# Side-chain requirements for a nanobody against a LysR family regulator

The largely helical site on this LysR family transcriptional regulator from Gammaproteobacteria mixes exposed hydrophobic side chains with charged ones. A binder must cover the former without stripping water from the latter and leaving them unpaired.

Target sequence: MKLNELLAFVTVVETGNITLAAERLNRVQSSISHRIRSLESSLDATLLDRKNDGCIPTEQGKILYEYALKMLNLADDCKHNITFQKDAD

Starting nanobody (VHH) sequence: QVQLQESGGGLVQAGGSLRLSCAASGTDISFNGMGWYRQAPGKERELVASILGDSLIRYADSVKGRFTISRDNAKNTVYLQMNSLKPEDTAVYYCAVGLSYLEYRRGEYDYWGQGTQVTVSS

All structures and outcomes here come from computation rather than measurement. Numbering is sequential along each chain and follows no antibody scheme. Each candidate is made from, and compared with, the baseline, meaning the best design so far.

## The hydrophobic patch and its polar border

In the prediction, F31Y+L52V appears to compromise binding. In the baseline, Phe31 of CDR1 rests against target Val13, Pro57 and Tyr65, while Leu52 of CDR2 covers target Leu69. The candidate has no reliable pose. A hydroxyl added to a nonpolar contact or a shorter reach toward Leu69 could each be responsible.

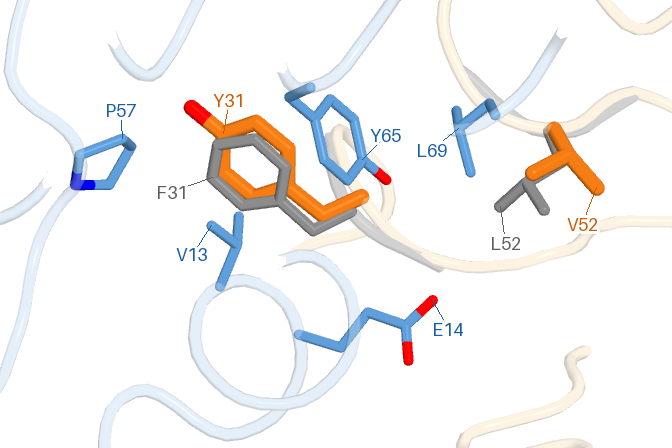
F31Y+L52V is overlaid on the baseline pose near target Val13, Pro57, Tyr65 and Leu69, with old side chains gray, new ones orange and target residues blue. Dashes in these pictures mark polar contacts in a single prediction; the text goes by what most predictions agree on, which may be fewer bonds.

With R58K+L99I, the modelled hold on the target is essentially unchanged. In CDR2, Lys58 loses the hydrogen bond that arginine makes to target Asn73. In CDR3, Ile99 trades a backbone hydrogen bond to target Arg24 for packing against it, and binder Ser100 stops leaning on that residue. These shifts may offset one another, and neither mutation is kept.

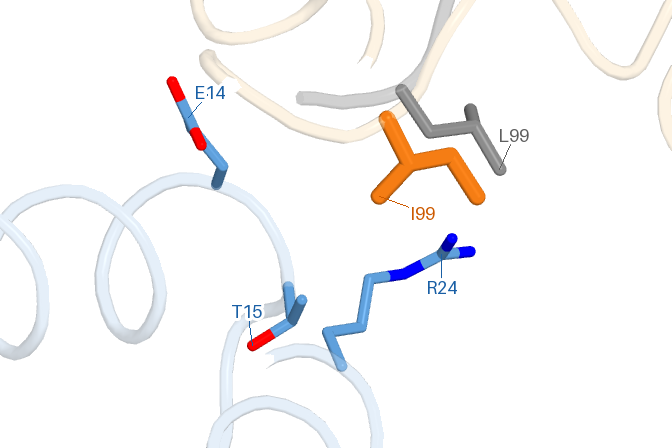
L99I is shown with target Glu14, Thr15 and Arg24.

For F31W, the computed verdict is neutral. The larger indole meets the same target residues as the phenyl ring, Val13, Pro57 and Tyr65, so the patch seems to accept either. The baseline retains Phe31.

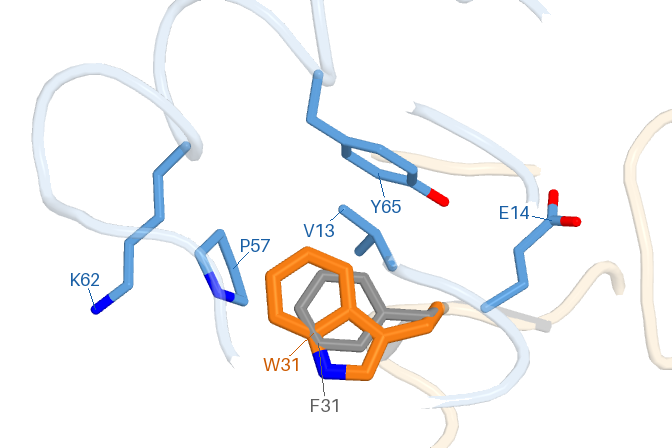
F31W is shown with target Val13, Pro57 and Tyr65.

L52S pushes predicted binding downward. A small polar side chain replaces the leucine covering target Leu69, and the binder can no longer be placed with confidence. This single mutation suggests that position 52 needs nonpolar bulk.

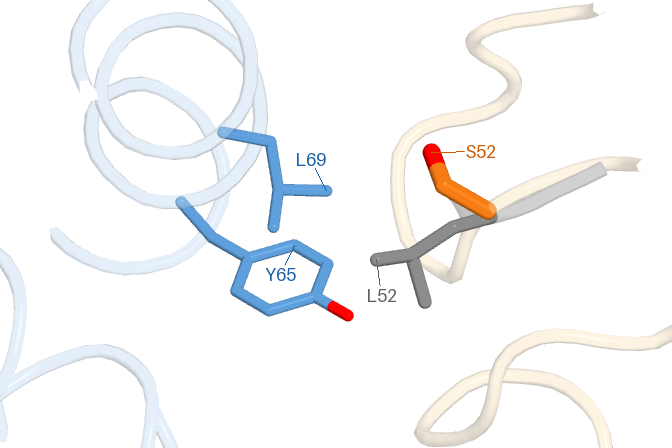
L52S is overlaid on the baseline pose beside target Tyr65 and Leu69.

The binder next receives G53L+R105Y, and the expected outcome is a decline in binding. Baseline Gly53 in CDR2 only grazes target Tyr65, Glu66 and Leu69. Arg105 in CDR3 hydrogen-bonds to target Asn73, lies against Asp76 and forms a salt bridge with Asp77. No dependable pose emerges, perhaps because leucine crowds the interface or because tyrosine offers no charge to these acids.

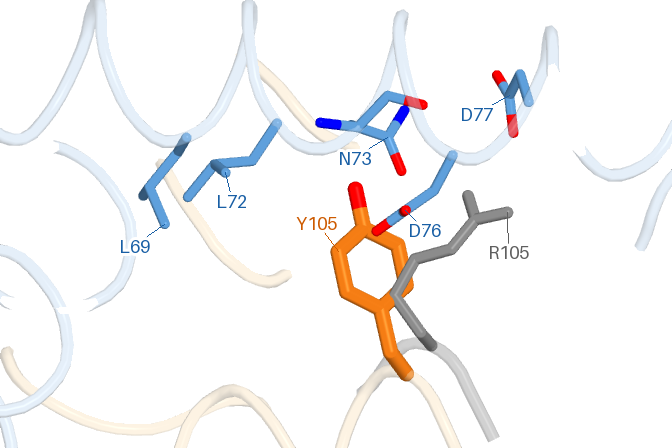
R105Y is overlaid on the baseline pose near target Asn73, Asp76 and Asp77.

As modelled, R58T+L99I appears to weaken binding. The pose is uncertain, leaving the fate of the hydrogen bonds to target Asn73 and Arg24 unknown. Because Ile99 is tolerated alongside Lys58, the binder's Thr58 is the likelier cause, lacking both the length and the charge of arginine or lysine.

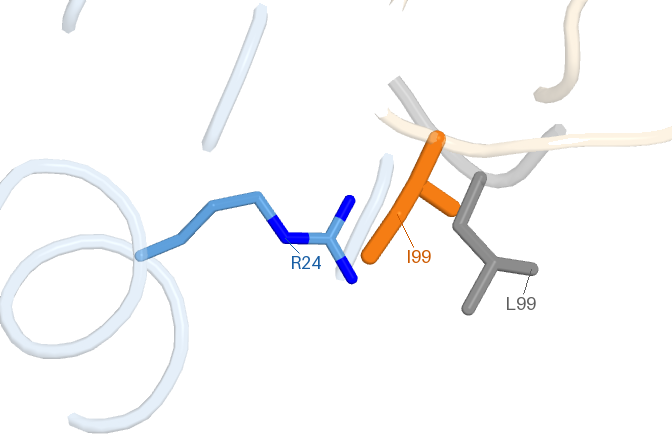
L99I is overlaid on the baseline pose beside target Arg24.

With F31L+L52G, the binder's predicted hold loosens. The mutations remove the ring facing target Val13, Pro57 and Tyr65 and the whole side chain facing Leu69. Lost hydrophobic surface is a plausible cause, although there is no trustworthy pose to inspect.

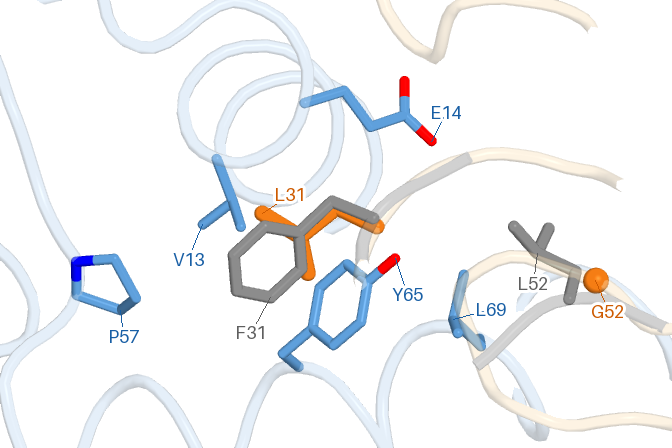
F31L+L52G is overlaid on the baseline pose near target Val13, Pro57, Tyr65 and Leu69.

For F31L+L52V, the computed verdict is a loss, again without a settled pose. Both side chains remain hydrophobic but shrink, suggesting that covering target Tyr65 and Leu69 also depends on size and shape. The starting design remains the baseline.

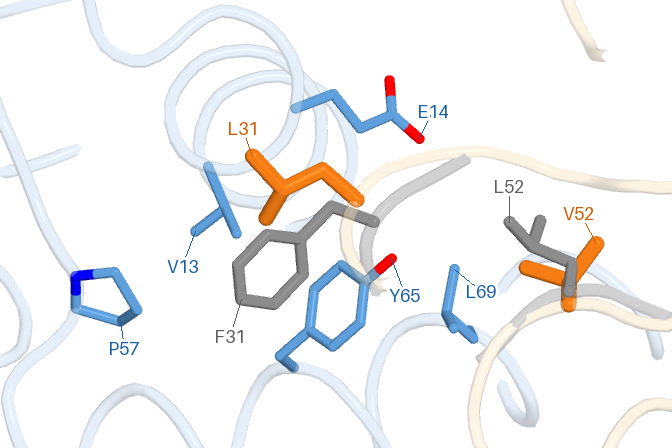
F31L+L52V is overlaid on the baseline pose near target Val13, Pro57, Tyr65 and Leu69.

## CDR1 and the neighboring loops

N32R pushes predicted binding sharply upward. Neither asparagine nor arginine at this CDR1 position contacts the target steadily, so direct contacts do not explain the gain. The effect may pass through CDR3, where target Arg24 gains a hydrogen bond with binder Ser100 and a salt bridge with binder Glu103. These replace the Leu99 backbone bond and the Ser100 packing. This candidate becomes the baseline.

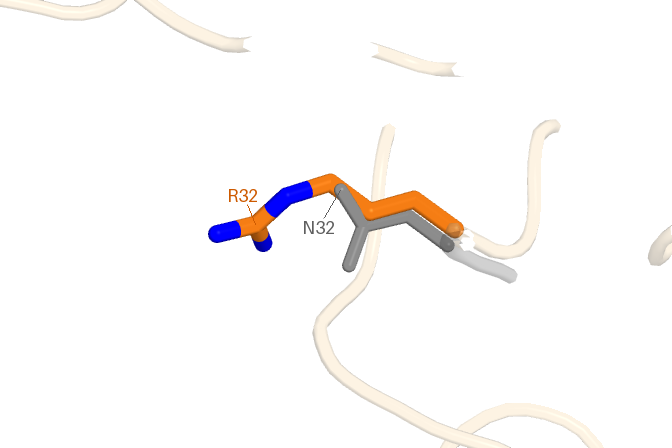
N32R is shown with no target residue close enough to be drawn.

The binder then receives F31W+D54S, and the expected outcome is no appreciable change. Trp31 keeps the contacts of Phe31. In CDR2, Ser54 preserves the backbone hydrogen bond to target Glu66, removes the like charge beside it and exchanges packing for another hydrogen bond. Binder Ser55, however, loses hydrogen bonds to Glu66, which may cancel the benefit. The candidate is not adopted.

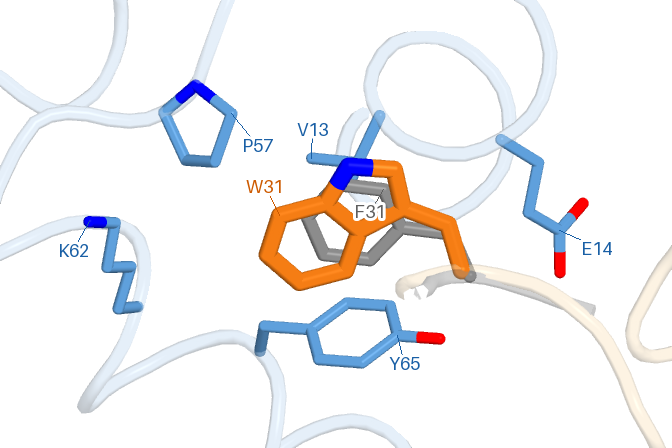
F31W is shown among target Val13, Pro57, Lys62 and Tyr65.

In the prediction, F31W+G98A appears to boost binding greatly. Trp31 covers the same three target residues, and CDR3 position 98 has no stable target contact before or after. Elsewhere, binder Arg32 gains a hydrogen bond to the backbone of target Glu14, and binder Leu56 and Ser100 settle against target Lys70 and Arg24, respectively. Binder Ser55 gives up its bonds to target Glu66. Since F31W alone is neutral in the starting design, alanine may help by restricting the loop, but it is never tested separately. Both mutations are carried forward.

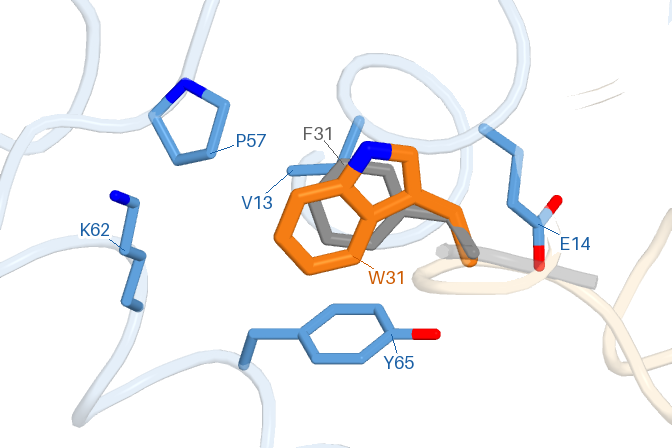
F31W is shown near target Val13, Glu14, Pro57 and Tyr65.

## The surface around target Tyr65 and Leu69

With S30M+L52I, the modelled hold tightens. Met30 in CDR1 only brushes target Tyr65, as serine does, and Ile52 maintains the contact with target Leu69. Binder Tyr101 now also reaches Leu69, while binder Ser100 eases off target Arg24. Isoleucine keeps leucine's bulk in a different shape and may organize this cluster better, though a contribution from Met30 cannot be excluded. Both mutations enter the baseline.

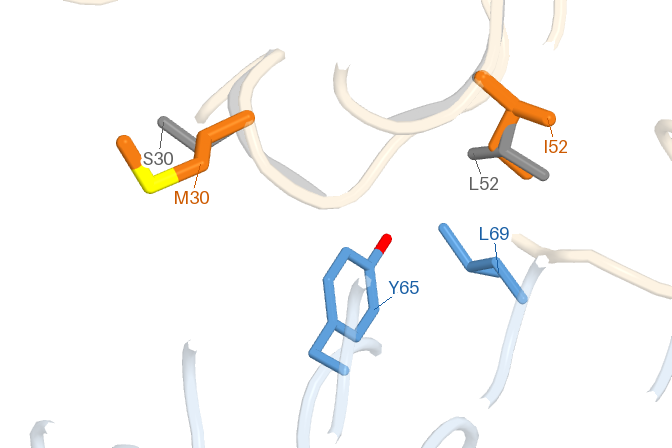
S30M+L52I is shown with target Tyr65 and Leu69.

For G53Y, the computed verdict is a large loss. Where glycine merely skims target Glu66 and Leu69, tyrosine presses against both and against Tyr65. Adjacent binder Asp54 loses its contacts with Glu66, including the backbone hydrogen bond. The ring probably displaces the loop at a cost exceeding the value of its own packing, and Gly53 is retained.

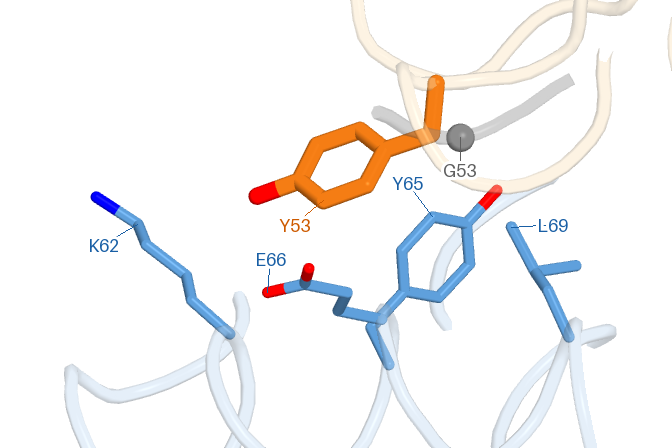
G53Y is shown with target Lys62, Tyr65, Glu66 and Leu69.

## The surface around target Glu14 and Arg24

W31F+S100D moves predicted binding downward. Phe31 touches the same target residues as tryptophan. In CDR3, Asp100 turns serine's marginal contacts into a salt bridge with target Arg24 and packing against target Glu14. The proximity of two acids, the smaller ring, or both may outweigh the new ion pair. The baseline stands.

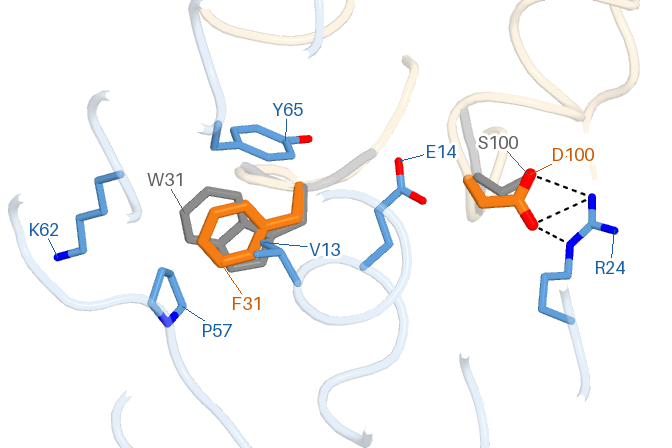
W31F+S100D is shown with target Val13, Glu14, Arg24, Pro57 and Tyr65.

The binder receives R32D, and the expected outcome is a decline. The hydrogen bond to the backbone of target Glu14 disappears, and Asp32 scarcely reaches target Tyr65, although binder Ser100 regains its packing against target Arg24. The position seems to suit a long, cationic donor better than aspartate or asparagine, and Arg32 stays.

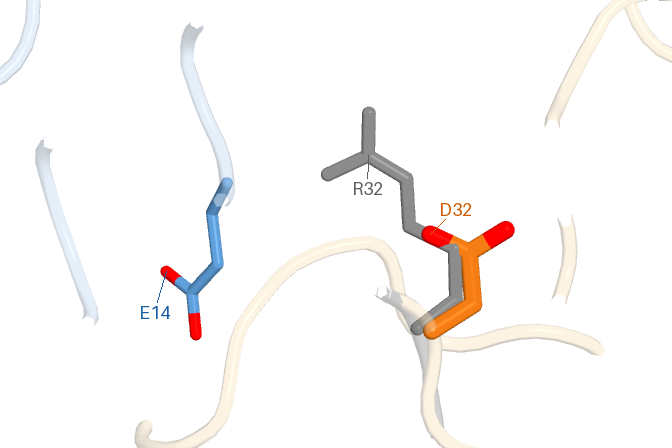
R32D is shown with target Glu14.

As modelled, Y101K+L102I appears to compromise binding severely. In the baseline CDR3, Tyr101 lies across target Leu69, Leu72 and Asn73, hydrogen-bonds to Asp76 and the backbones of Leu72 and Asn73, and engages Glu14 through its own backbone. Binder Leu102 contacts target Leu7. The candidate yields no reliable pose and is discarded. Lysine is unlikely to replace both ring and hydroxyl, but its effect is not separated from that of Ile102.

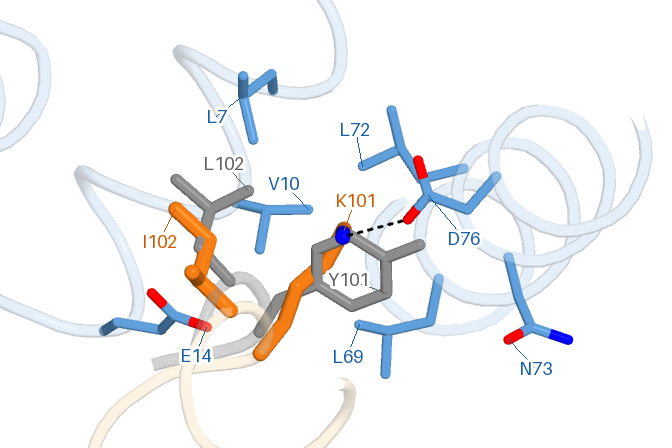
Y101K+L102I is overlaid on the baseline pose near target Leu7, Glu14, Leu69, Leu72, Asn73 and Asp76.

## The assembled interface

The best design carries S30M+F31W+N32R+L52I+G98A. Its interface is modelled with confidence, and its predicted binding is far better than that of the starting design.

Final sequence: QVQLQESGGGLVQAGGSLRLSCAASGTDIMWRGMGWYRQAPGKERELVASIIGDSLIRYADSVKGRFTISRDNAKNTVYLQMNSLKPEDTAVYYCAVALSYLEYRRGEYDYWGQGTQVTVSS

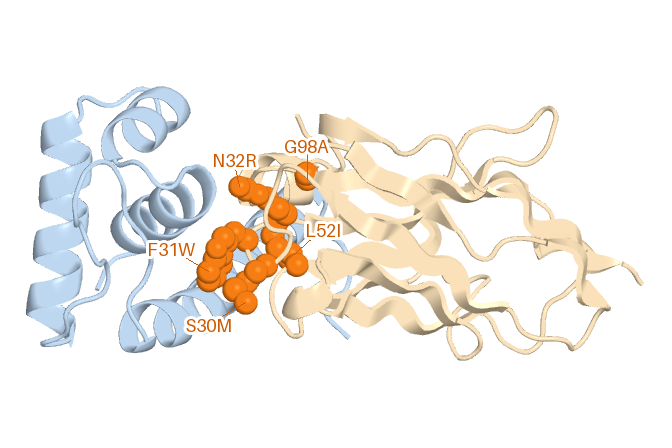
The whole final complex is shown with the target pale blue, the binder pale orange and side chains that differ from the start as orange spheres.

The predictions favor a binder with a hydrophobic center: an aromatic ring at position 31 against target Val13, Pro57 and Tyr65, isoleucine or leucine at 52 against Leu69, and tyrosine at 101 along the helix from Leu69 to Asp76. Binder Leu56 and Leu102 extend this surface. Around it, the favored design places arginine at 32, facing the backbone of target Glu14, and at 58 and 105, both paired with target Asp77. It keeps glycine at 53 and includes Ala98 and Met30, each supported only as part of a pair.

The predictions disfavor a small or polar residue at 52, bulk at 53 and an acid at 32. Paired mutations also caution against shortening 58, placing an acid at 100, or replacing binder Tyr101 or Arg105. Added contacts alone do not ensure better predicted binding, particularly when they cost a neighbor its own.